Client: What chemical problem does this site on HpaR, the homoprotocatechuate degradation operon regulator from Bordetella genomosp. 13, pose for a nanobody?

Consultant: It is mostly helical and mixes hydrophobic side chains with both kinds of charge, so a binder must cover oily surface without stranding polar groups. All structures and binding effects here come from computation rather than experiment.

Client: I number each chain sequentially, without an antibody scheme.

The target is MREGLRAFSRSLPMTLLRAREAVMGRFRVILRDHGLTEQQWRVLRALNASSEPMRASELSDRTFISMPSLSRLLKTLEARGAIERAAHQDDLRVAQLSISKGGKDLVAIVGPLTEDTYGEITALVGAEELEQLQRLLNHVTASLGLPR

The starting nanobody is QVQLVESGGGLVQAGGSLRLSCAVSGRILSVAILGWFRQAPGKEREFVATIRGLSGSTLYADSVKGRFTISRDTAKNMVFLQMNSLKIEDTALYYCAVDIRFLADDPDPESLYKYWGQGTQVTVSS

The predicted pose of the binder on its target:
């Protein structure tokens, strides 16, 4: 016989979601002011961090964006000139994605603004608390593993 | 924090040509949406043309299509408006403006441009 469900306020997935929304709500202001969605920003950040072009499936895994959503988002980013698509030299059916020079410039302009937002969050939450939170979240991920 | 300085205005006869320049401070030009707007005396400011820094794609008001060309030189941080076949109704103060919503849809609403130049006067005489 199982006990009843824990209180909704004690649901770990919901607690993580609430914390994520509180944090992301602050960044969304900066992103919206620059005409960026959170998902667009994630894609640009992931490609900017990579030294090599990336397949769409790998990008989907790294950003937690479904392949259908990612496909639409990549078309927009490419049309706007923020990313580049190329066929793999050895397999022309495989598209490789990389950030364009313009996309790197975009990240270089918006990135410092998001760092200012981190400063605001740090002032409100506390630097020690955020470091502990980061360690605990990394521990959770390491202990449970990511899907796939 | 973005500075815009227009130049190249002046007096020109109808049918003539004029080239406006806009110097843009910083490296924003490679990513921003740049627009030209104009305001005739006693009228509301109106859209003329835009260019996206990232892609180079352009959009023009119907009243200037085929006569005006917007272009950019990202290395020099310059935006240009080539105005040909000028008409008396093109007389206006011309503004360069920057929309920092880098990936936004076409930037039709004037209210969404954050930084504006002081303007350069274009006067077309008969």
């Amino acid at each position: 016989m199982r006990e009843g469900l824990r209180a909704f306020s004690r649901s770990l997935p919901m607690t993580l979601l609430r914390a994520r929304e509180a944090v992301m709500g602050r960044f969304r202001v900066i992103l919206r002011d620059h005409g960026l969605t959170e998902q667009q920003w994630r894609v640009l950040r992931a490609l900017n961090a990579s030294s090599e072009p990336m397949r769409a499936s790998e990008l989907s895994d790294r950003t937690f964006i479904s392949m259908p959503s990612l496909s639409r988002l990549l078309k927009t980013l490419e049309a706007r000139g923020a990313i580049e698509r190329a066929a793999h030299q050895d397999d022309l059916r495989v598209a490789q994605l990389s950030i364009s020079k313009g996309g790197k410039d975009l990240v270089a302009i918006v990135g410092p603004l998001t760092e200012d937002t981190y400063g605001e969050i740090t002032a409100l939450v506390g630097a020690e608390e955020l470091e502990q939170l980061q360690r605990l979240l990394n521990h959770v991920t390491a202990s449970l593993g990511l899907p796939r | 924090q973005v500075q815009l300085v227009e130049s190249g205005g002046g007096l020109v006869q109808a049918g003539g040509s004029l080239r406006l320049s806009c110097a843009v401070s910083g490296r924003i030009l490679s990513v921003a949406i740049l627009g030209w707007f104009r305001q005739a005396p006693g009228k509301e400011r109106e859209f003329v043309a835009t260019i996206r820094g990232l892609s180079g794609s352009t959009l023009y008001a119907d009243s200037v299509k085929g006569r005006f060309t917007i272009s950019r030189d990202t290395a020099k941080n310059m935006v240009f408006l080539q105005m040909n076949s000028l008409k008396i109704e093109d007389t206006a103060l011309y503004y360069c403006a920057v929309d920092i919503r880098f990936l936004a849809d076409d930037p039709d609403p004037e209210s969404l441009y954050k930084y504006w130049g002081q303007g350069t006067q274009v006067t077309v005489s008969s």

Where do they meet?

Consultant: The binder's CDR1 lies by target D105 and L106, and CDR2 by target R80, G81 and G102. CDR3 spans target H34, R80 and nearby hydrophobic residues, with the binder's own D105 forming a salt bridge to that arginine.

Client: What does V31A+F102Y do to the binder?

Consultant: Predicted binding is much weaker. In CDR1, V31 rests against target D105 and L106. In CDR3, F102 lies against target H34, L106, I109 and V110, and shares a backbone hydrogen bond with H34. The variant cannot be placed reliably. Trimming the valine or adding a hydroxyl in oily surroundings could be responsible.

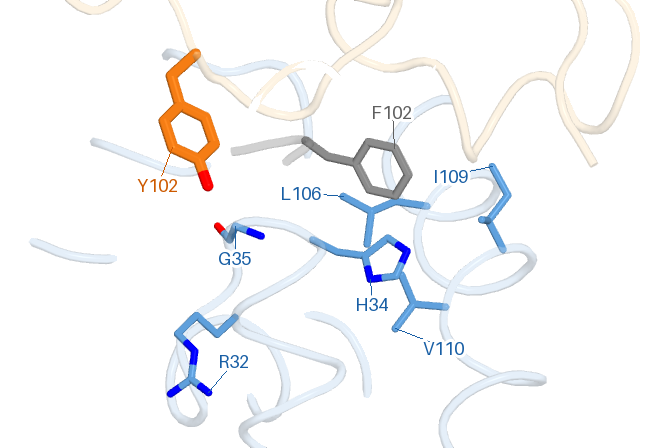
F102Y overlaid on the earlier pose, with the old side chain gray, the new one orange, and target residues including H34, L106, I109 and V110 blue. The close-ups each come from a single predicted structure, whose polar contacts are dashed; some don't hold up in repeat predictions, and the text doesn't count them.

Client: And S55T+F102Y?

Consultant: This pair is predicted to be very harmful. Binder S55, in CDR2, touches target R80, and threonine adds a methyl group there. No dependable pose emerges, and I cannot separate that change from the tyrosine's effect.

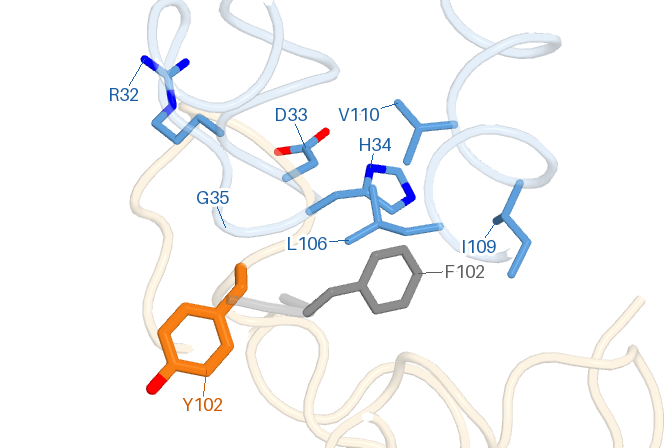
F102Y overlaid on the earlier pose, near target H34, L106, I109 and V110.

Client: What about S55Y+R101I?

Consultant: The modelled interface deteriorates sharply. A large ring replaces the serine beside target R80, while CDR3 loses the arginine lying along target H34 and G35. The new contacts are uncertain, so crowding and lost polarity are only candidate causes.

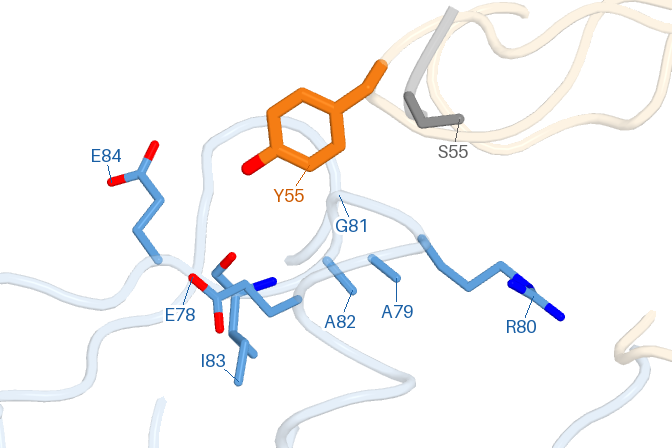
S55Y overlaid on the earlier pose, near target A79, R80 and G81.

Client: How does D106E+L112E fare?

Consultant: Predicted affinity increases, making this the running best. Neither CDR3 position keeps contact with the target, before or after. The pair lengthens one acidic side chain and adds another, but the contacts do not explain the gain.

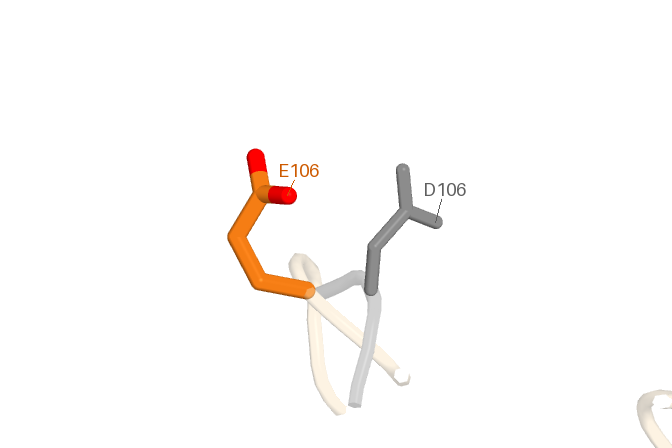
D106E, with no target residue near enough to draw.

Client: On that background, what about S55M+F102Y?

Consultant: It is predicted to be highly damaging. Methionine adds length beside target R80, tyrosine adds polarity by the hydrophobic patch, and no convincing pose results. F102Y recurs in these losses, but always with a partner.

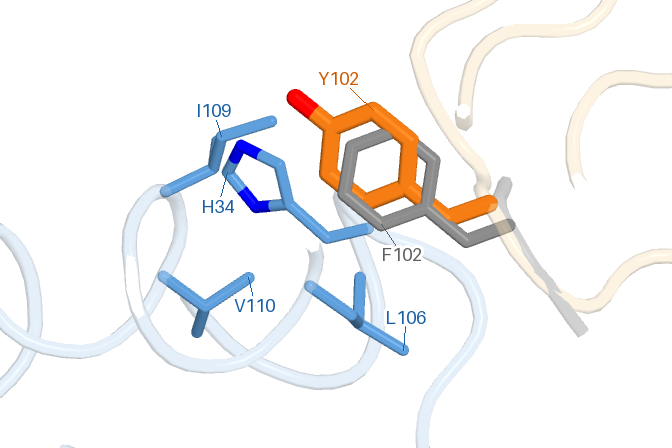
F102Y near target H34, L106, I109 and V110.

Client: What happens with R101I+L103Q?

Consultant: Predicted affinity decreases steeply. Binder R101 touches target G35, while L103, also in CDR3, nestles among target L36, Q40, R80 and L106. Glutamine may suit those leucines poorly, but the variant's placement is uncertain and either mutation could matter.

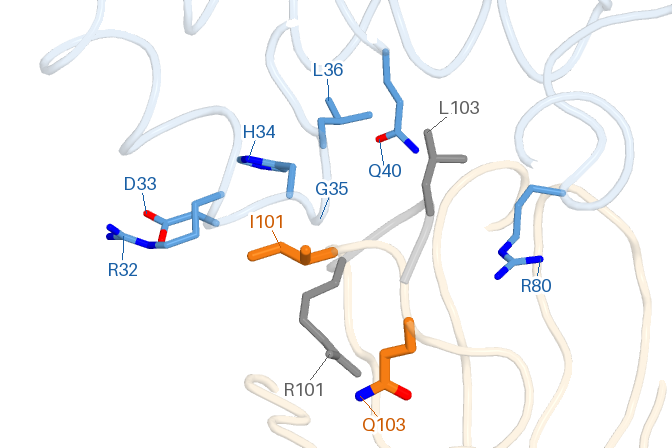
L103Q and R101I overlaid on the earlier pose, near target G35, L36, Q40 and R80.

Client: And S55Q+L103F?

Consultant: Predicted binding is far weaker, without a trustworthy pose. Phenylalanine keeps binder position 103 hydrophobic but enlarges it, and glutamine enlarges position 55. Both original residues touch target R80, so either replacement might crowd it.

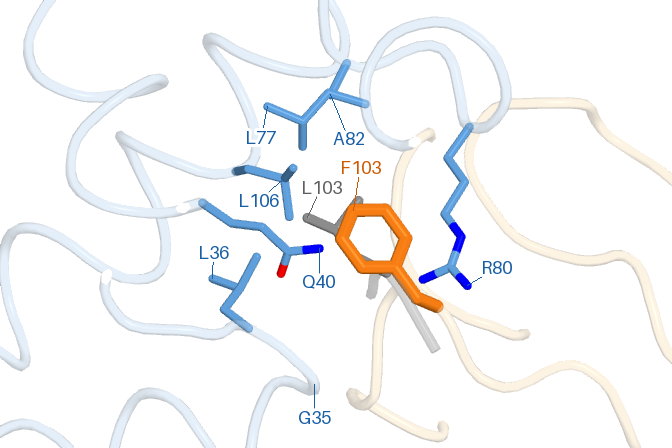
L103F near target L36, Q40, R80 and L106.

Client: What does L54I do alone?

Consultant: It is predicted to be harmful. This CDR2 leucine touches target G102, and isoleucine reaches G81 too. However, binder L103 loses target Q40, and binder A104 loses a backbone hydrogen bond to target R80. Branching nearer the backbone may shift how the nanobody sits.

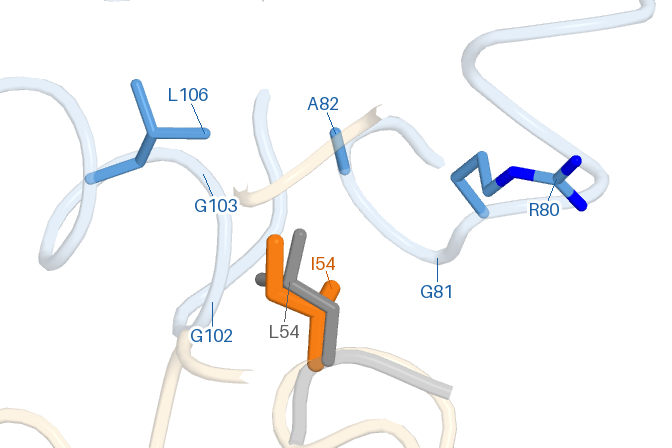
L54I near target R80, G81 and G102.

Client: How about L29F+P107V?

Consultant: The modelled interface improves, and both mutations join the running best. Neither position 29 in CDR1 nor 107 in CDR3 has a lasting target contact in either version. A larger ring or the removal of proline could reshape a loop, but the contacts offer no explanation.

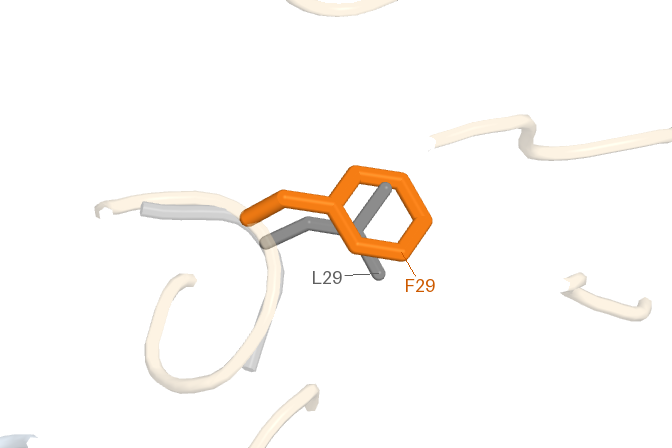
L29F, with no target residue within drawing range.

Client: What comes of D99S?

Consultant: This step is predicted to be advantageous and is carried forward. Neither residue at this CDR3 position holds a target contact. Yet binder I28 now meets target I109, and binder R101 hydrogen-bonds to the backbone of target R32. Removing the negative charge may free the nearby arginine or let the loops settle differently.

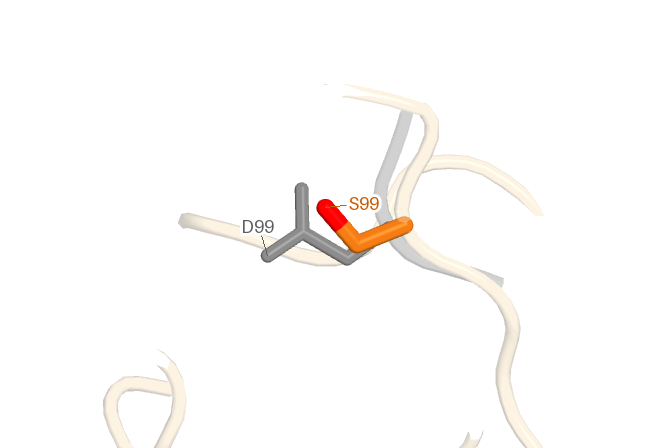
D99S, with no target residue close enough to show.

Client: What about R52D+I100L?

Consultant: Predicted affinity decreases greatly. Aspartate turns CDR2's like-charge encounter with target R80 into a salt bridge, while binder position 100 still only grazes target D33 and H34. Other contacts appear, including a hydrogen bond from binder S30 to target D105, but binder V31 leaves that aspartate, and binder R101 loses target R32 and G35. The rearrangement may cost more than the bridge returns.

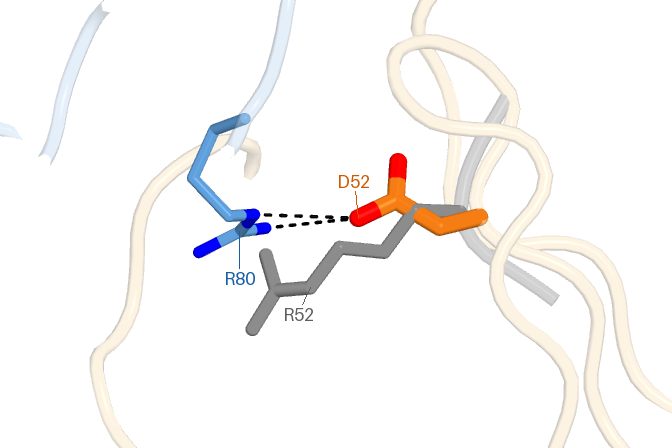
R52D beside target R80.

Client: And R101N?

Consultant: The modelled interface deteriorates badly. The shorter, neutral asparagine loses the hydrogen bond to target R32 and merely brushes H34 and G35. Binder F102 leaves target I109 and V110, and binder S55 leaves target R80, although binder L103 and A104 gain backbone hydrogen bonds to it. Arginine's reach and hydrogen bonding seem to hold CDR3 in position.

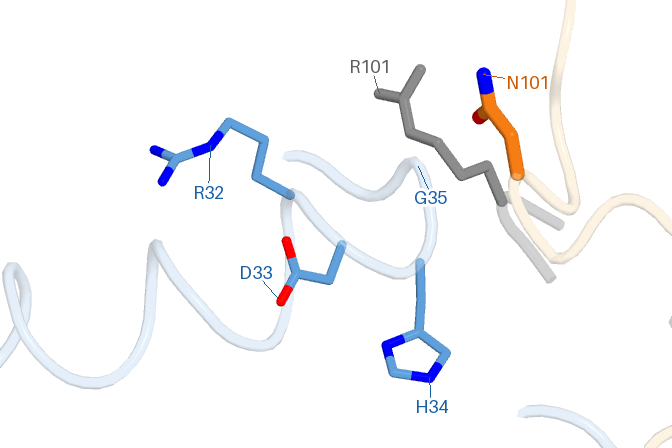
R101N near target R32, H34 and G35.

Client: What does I28Y+I100R give?

Consultant: Predicted binding is weaker. The CDR1 tyrosine retains contact with target I109, and the new arginine settles against target H34, which isoleucine only skimmed. Binder R27 and L54 also gain contacts, but binder F102 loses target V110. The added bulk may displace that ring, though neither mutation is isolated.

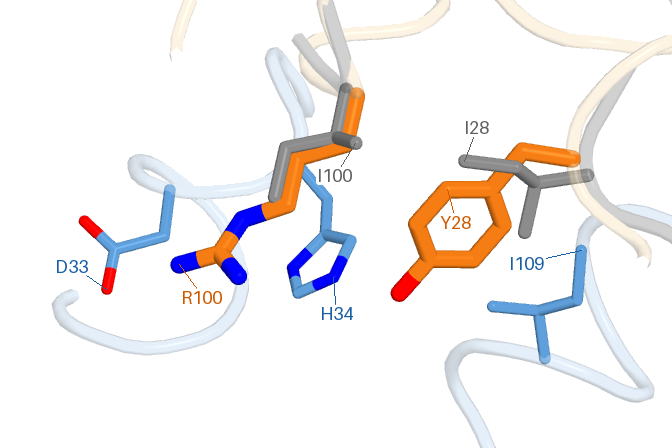
I100R and I28Y near target D33, H34 and I109.

Client: How does S55H fare?

Consultant: It is predicted to be severely damaging. With histidine replacing the serine against target R80, no reliable pose remains. This single mutation suggests there is little room here, consistent with the earlier pairs that enlarged this position.

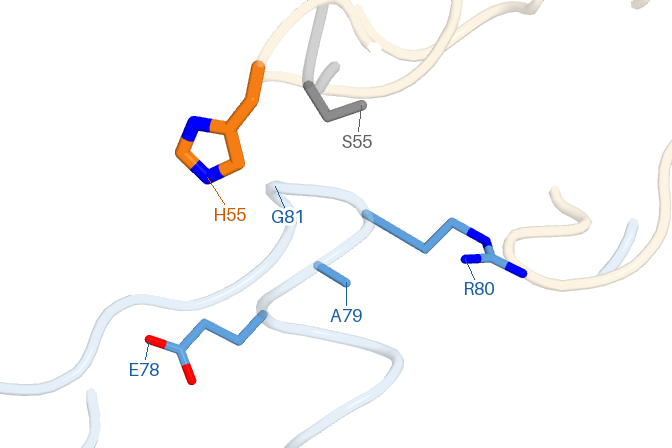
S55H overlaid on the earlier pose, near target A79, R80 and G81.

Client: And L54Y?

Consultant: Predicted affinity decreases markedly. Leucine sits against target G102, whereas the tyrosine variant has no well-defined placement. Glycine lets a side chain approach the backbone closely, and given the isoleucine result, leucine's particular shape probably matters.

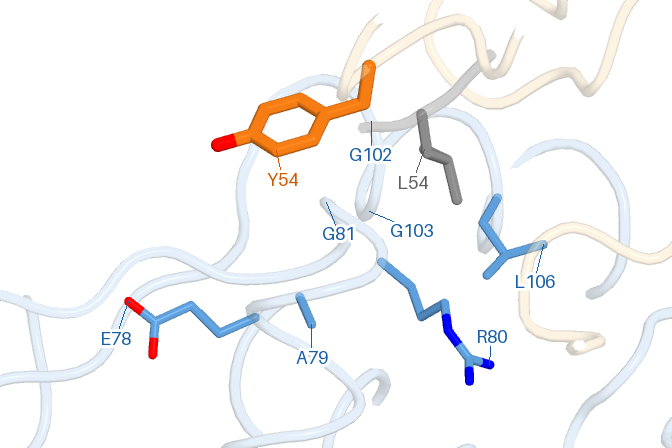
L54Y near target R80, G81 and G102.

Client: What about I100L+R101F?

Consultant: The pair is predicted to be very harmful, leaving the pose uncertain. Binder I100 has only a glancing contact, but R101 touches target G35 and hydrogen-bonds to the R32 backbone, a bond phenylalanine's ring cannot make. That fits the asparagine result, although I100L may contribute.

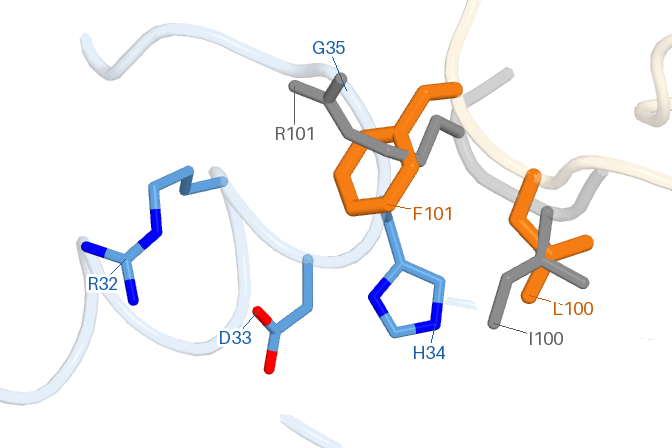
R101F and I100L overlaid on the earlier pose, near target R32, D33, H34 and G35.

Client: What happens with R52I+L54I?

Consultant: Predicted binding is much weaker. I52 removes the like charge but scarcely reaches target R80, while I54 again touches target G81 and G102. Binder S55 loses R80 as binder A104 gains a backbone hydrogen bond to it. R52's close fit may outweigh its repulsion, but L54I was already unfavorable alone.

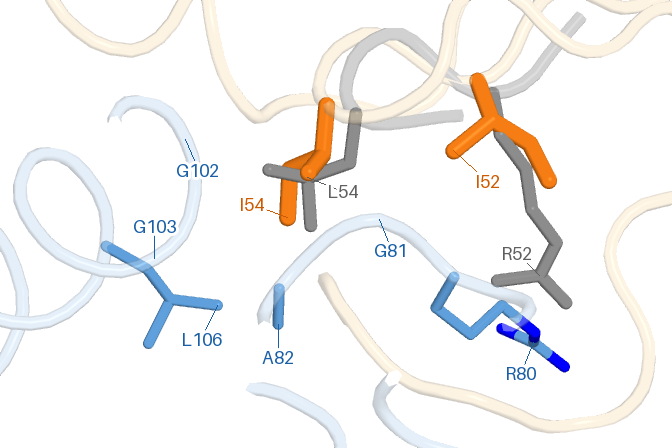
L54I and R52I near target R80, G81 and G102.

Client: Which design is best overall?

Consultant: It carries L29F+D99S+D106E+P107V+L112E, with a confidently modelled interface and predicted binding much stronger than at the start.

Its sequence is QVQLVESGGGLVQAGGSLRLSCAVSGRIFSVAILGWFRQAPGKEREFVATIRGLSGSTLYADSVKGRFTISRDTAKNMVFLQMNSLKIEDTALYYCAVSIRFLADEVDPESEYKYWGQGTQVTVSS

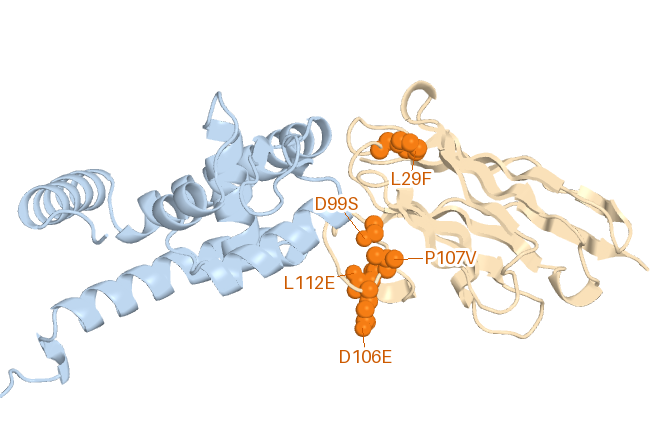
The final complex, with the target pale blue, the binder pale orange and the side chains that differ from the start as orange spheres.

Client: So what does this target want from a binder?

Consultant: The predictions favor keeping the CDR3 core: a long hydrogen-bond donor, R101, for the target's R32 backbone; a nonpolar ring, F102, against target H34, L106, I109 and V110; L103 between target L36, R80 and L106; and acidic D105 paired with target R80. In CDR2 they favor R52 and a small S55 beside that arginine, with leucine at 54 against target G102. In CDR1, aliphatic I28 and V31 cover target I109 and L106 respectively.

Single mutations argue against shortening binder position 101, reshaping 54 or enlarging 55. The cautions against changing 52, 102 and 103 rest only on pairs. Every predicted gain comes from positions without steady target contact, so the predictions favor varying those supporting residues and avoiding new contacts that dislodge existing ones.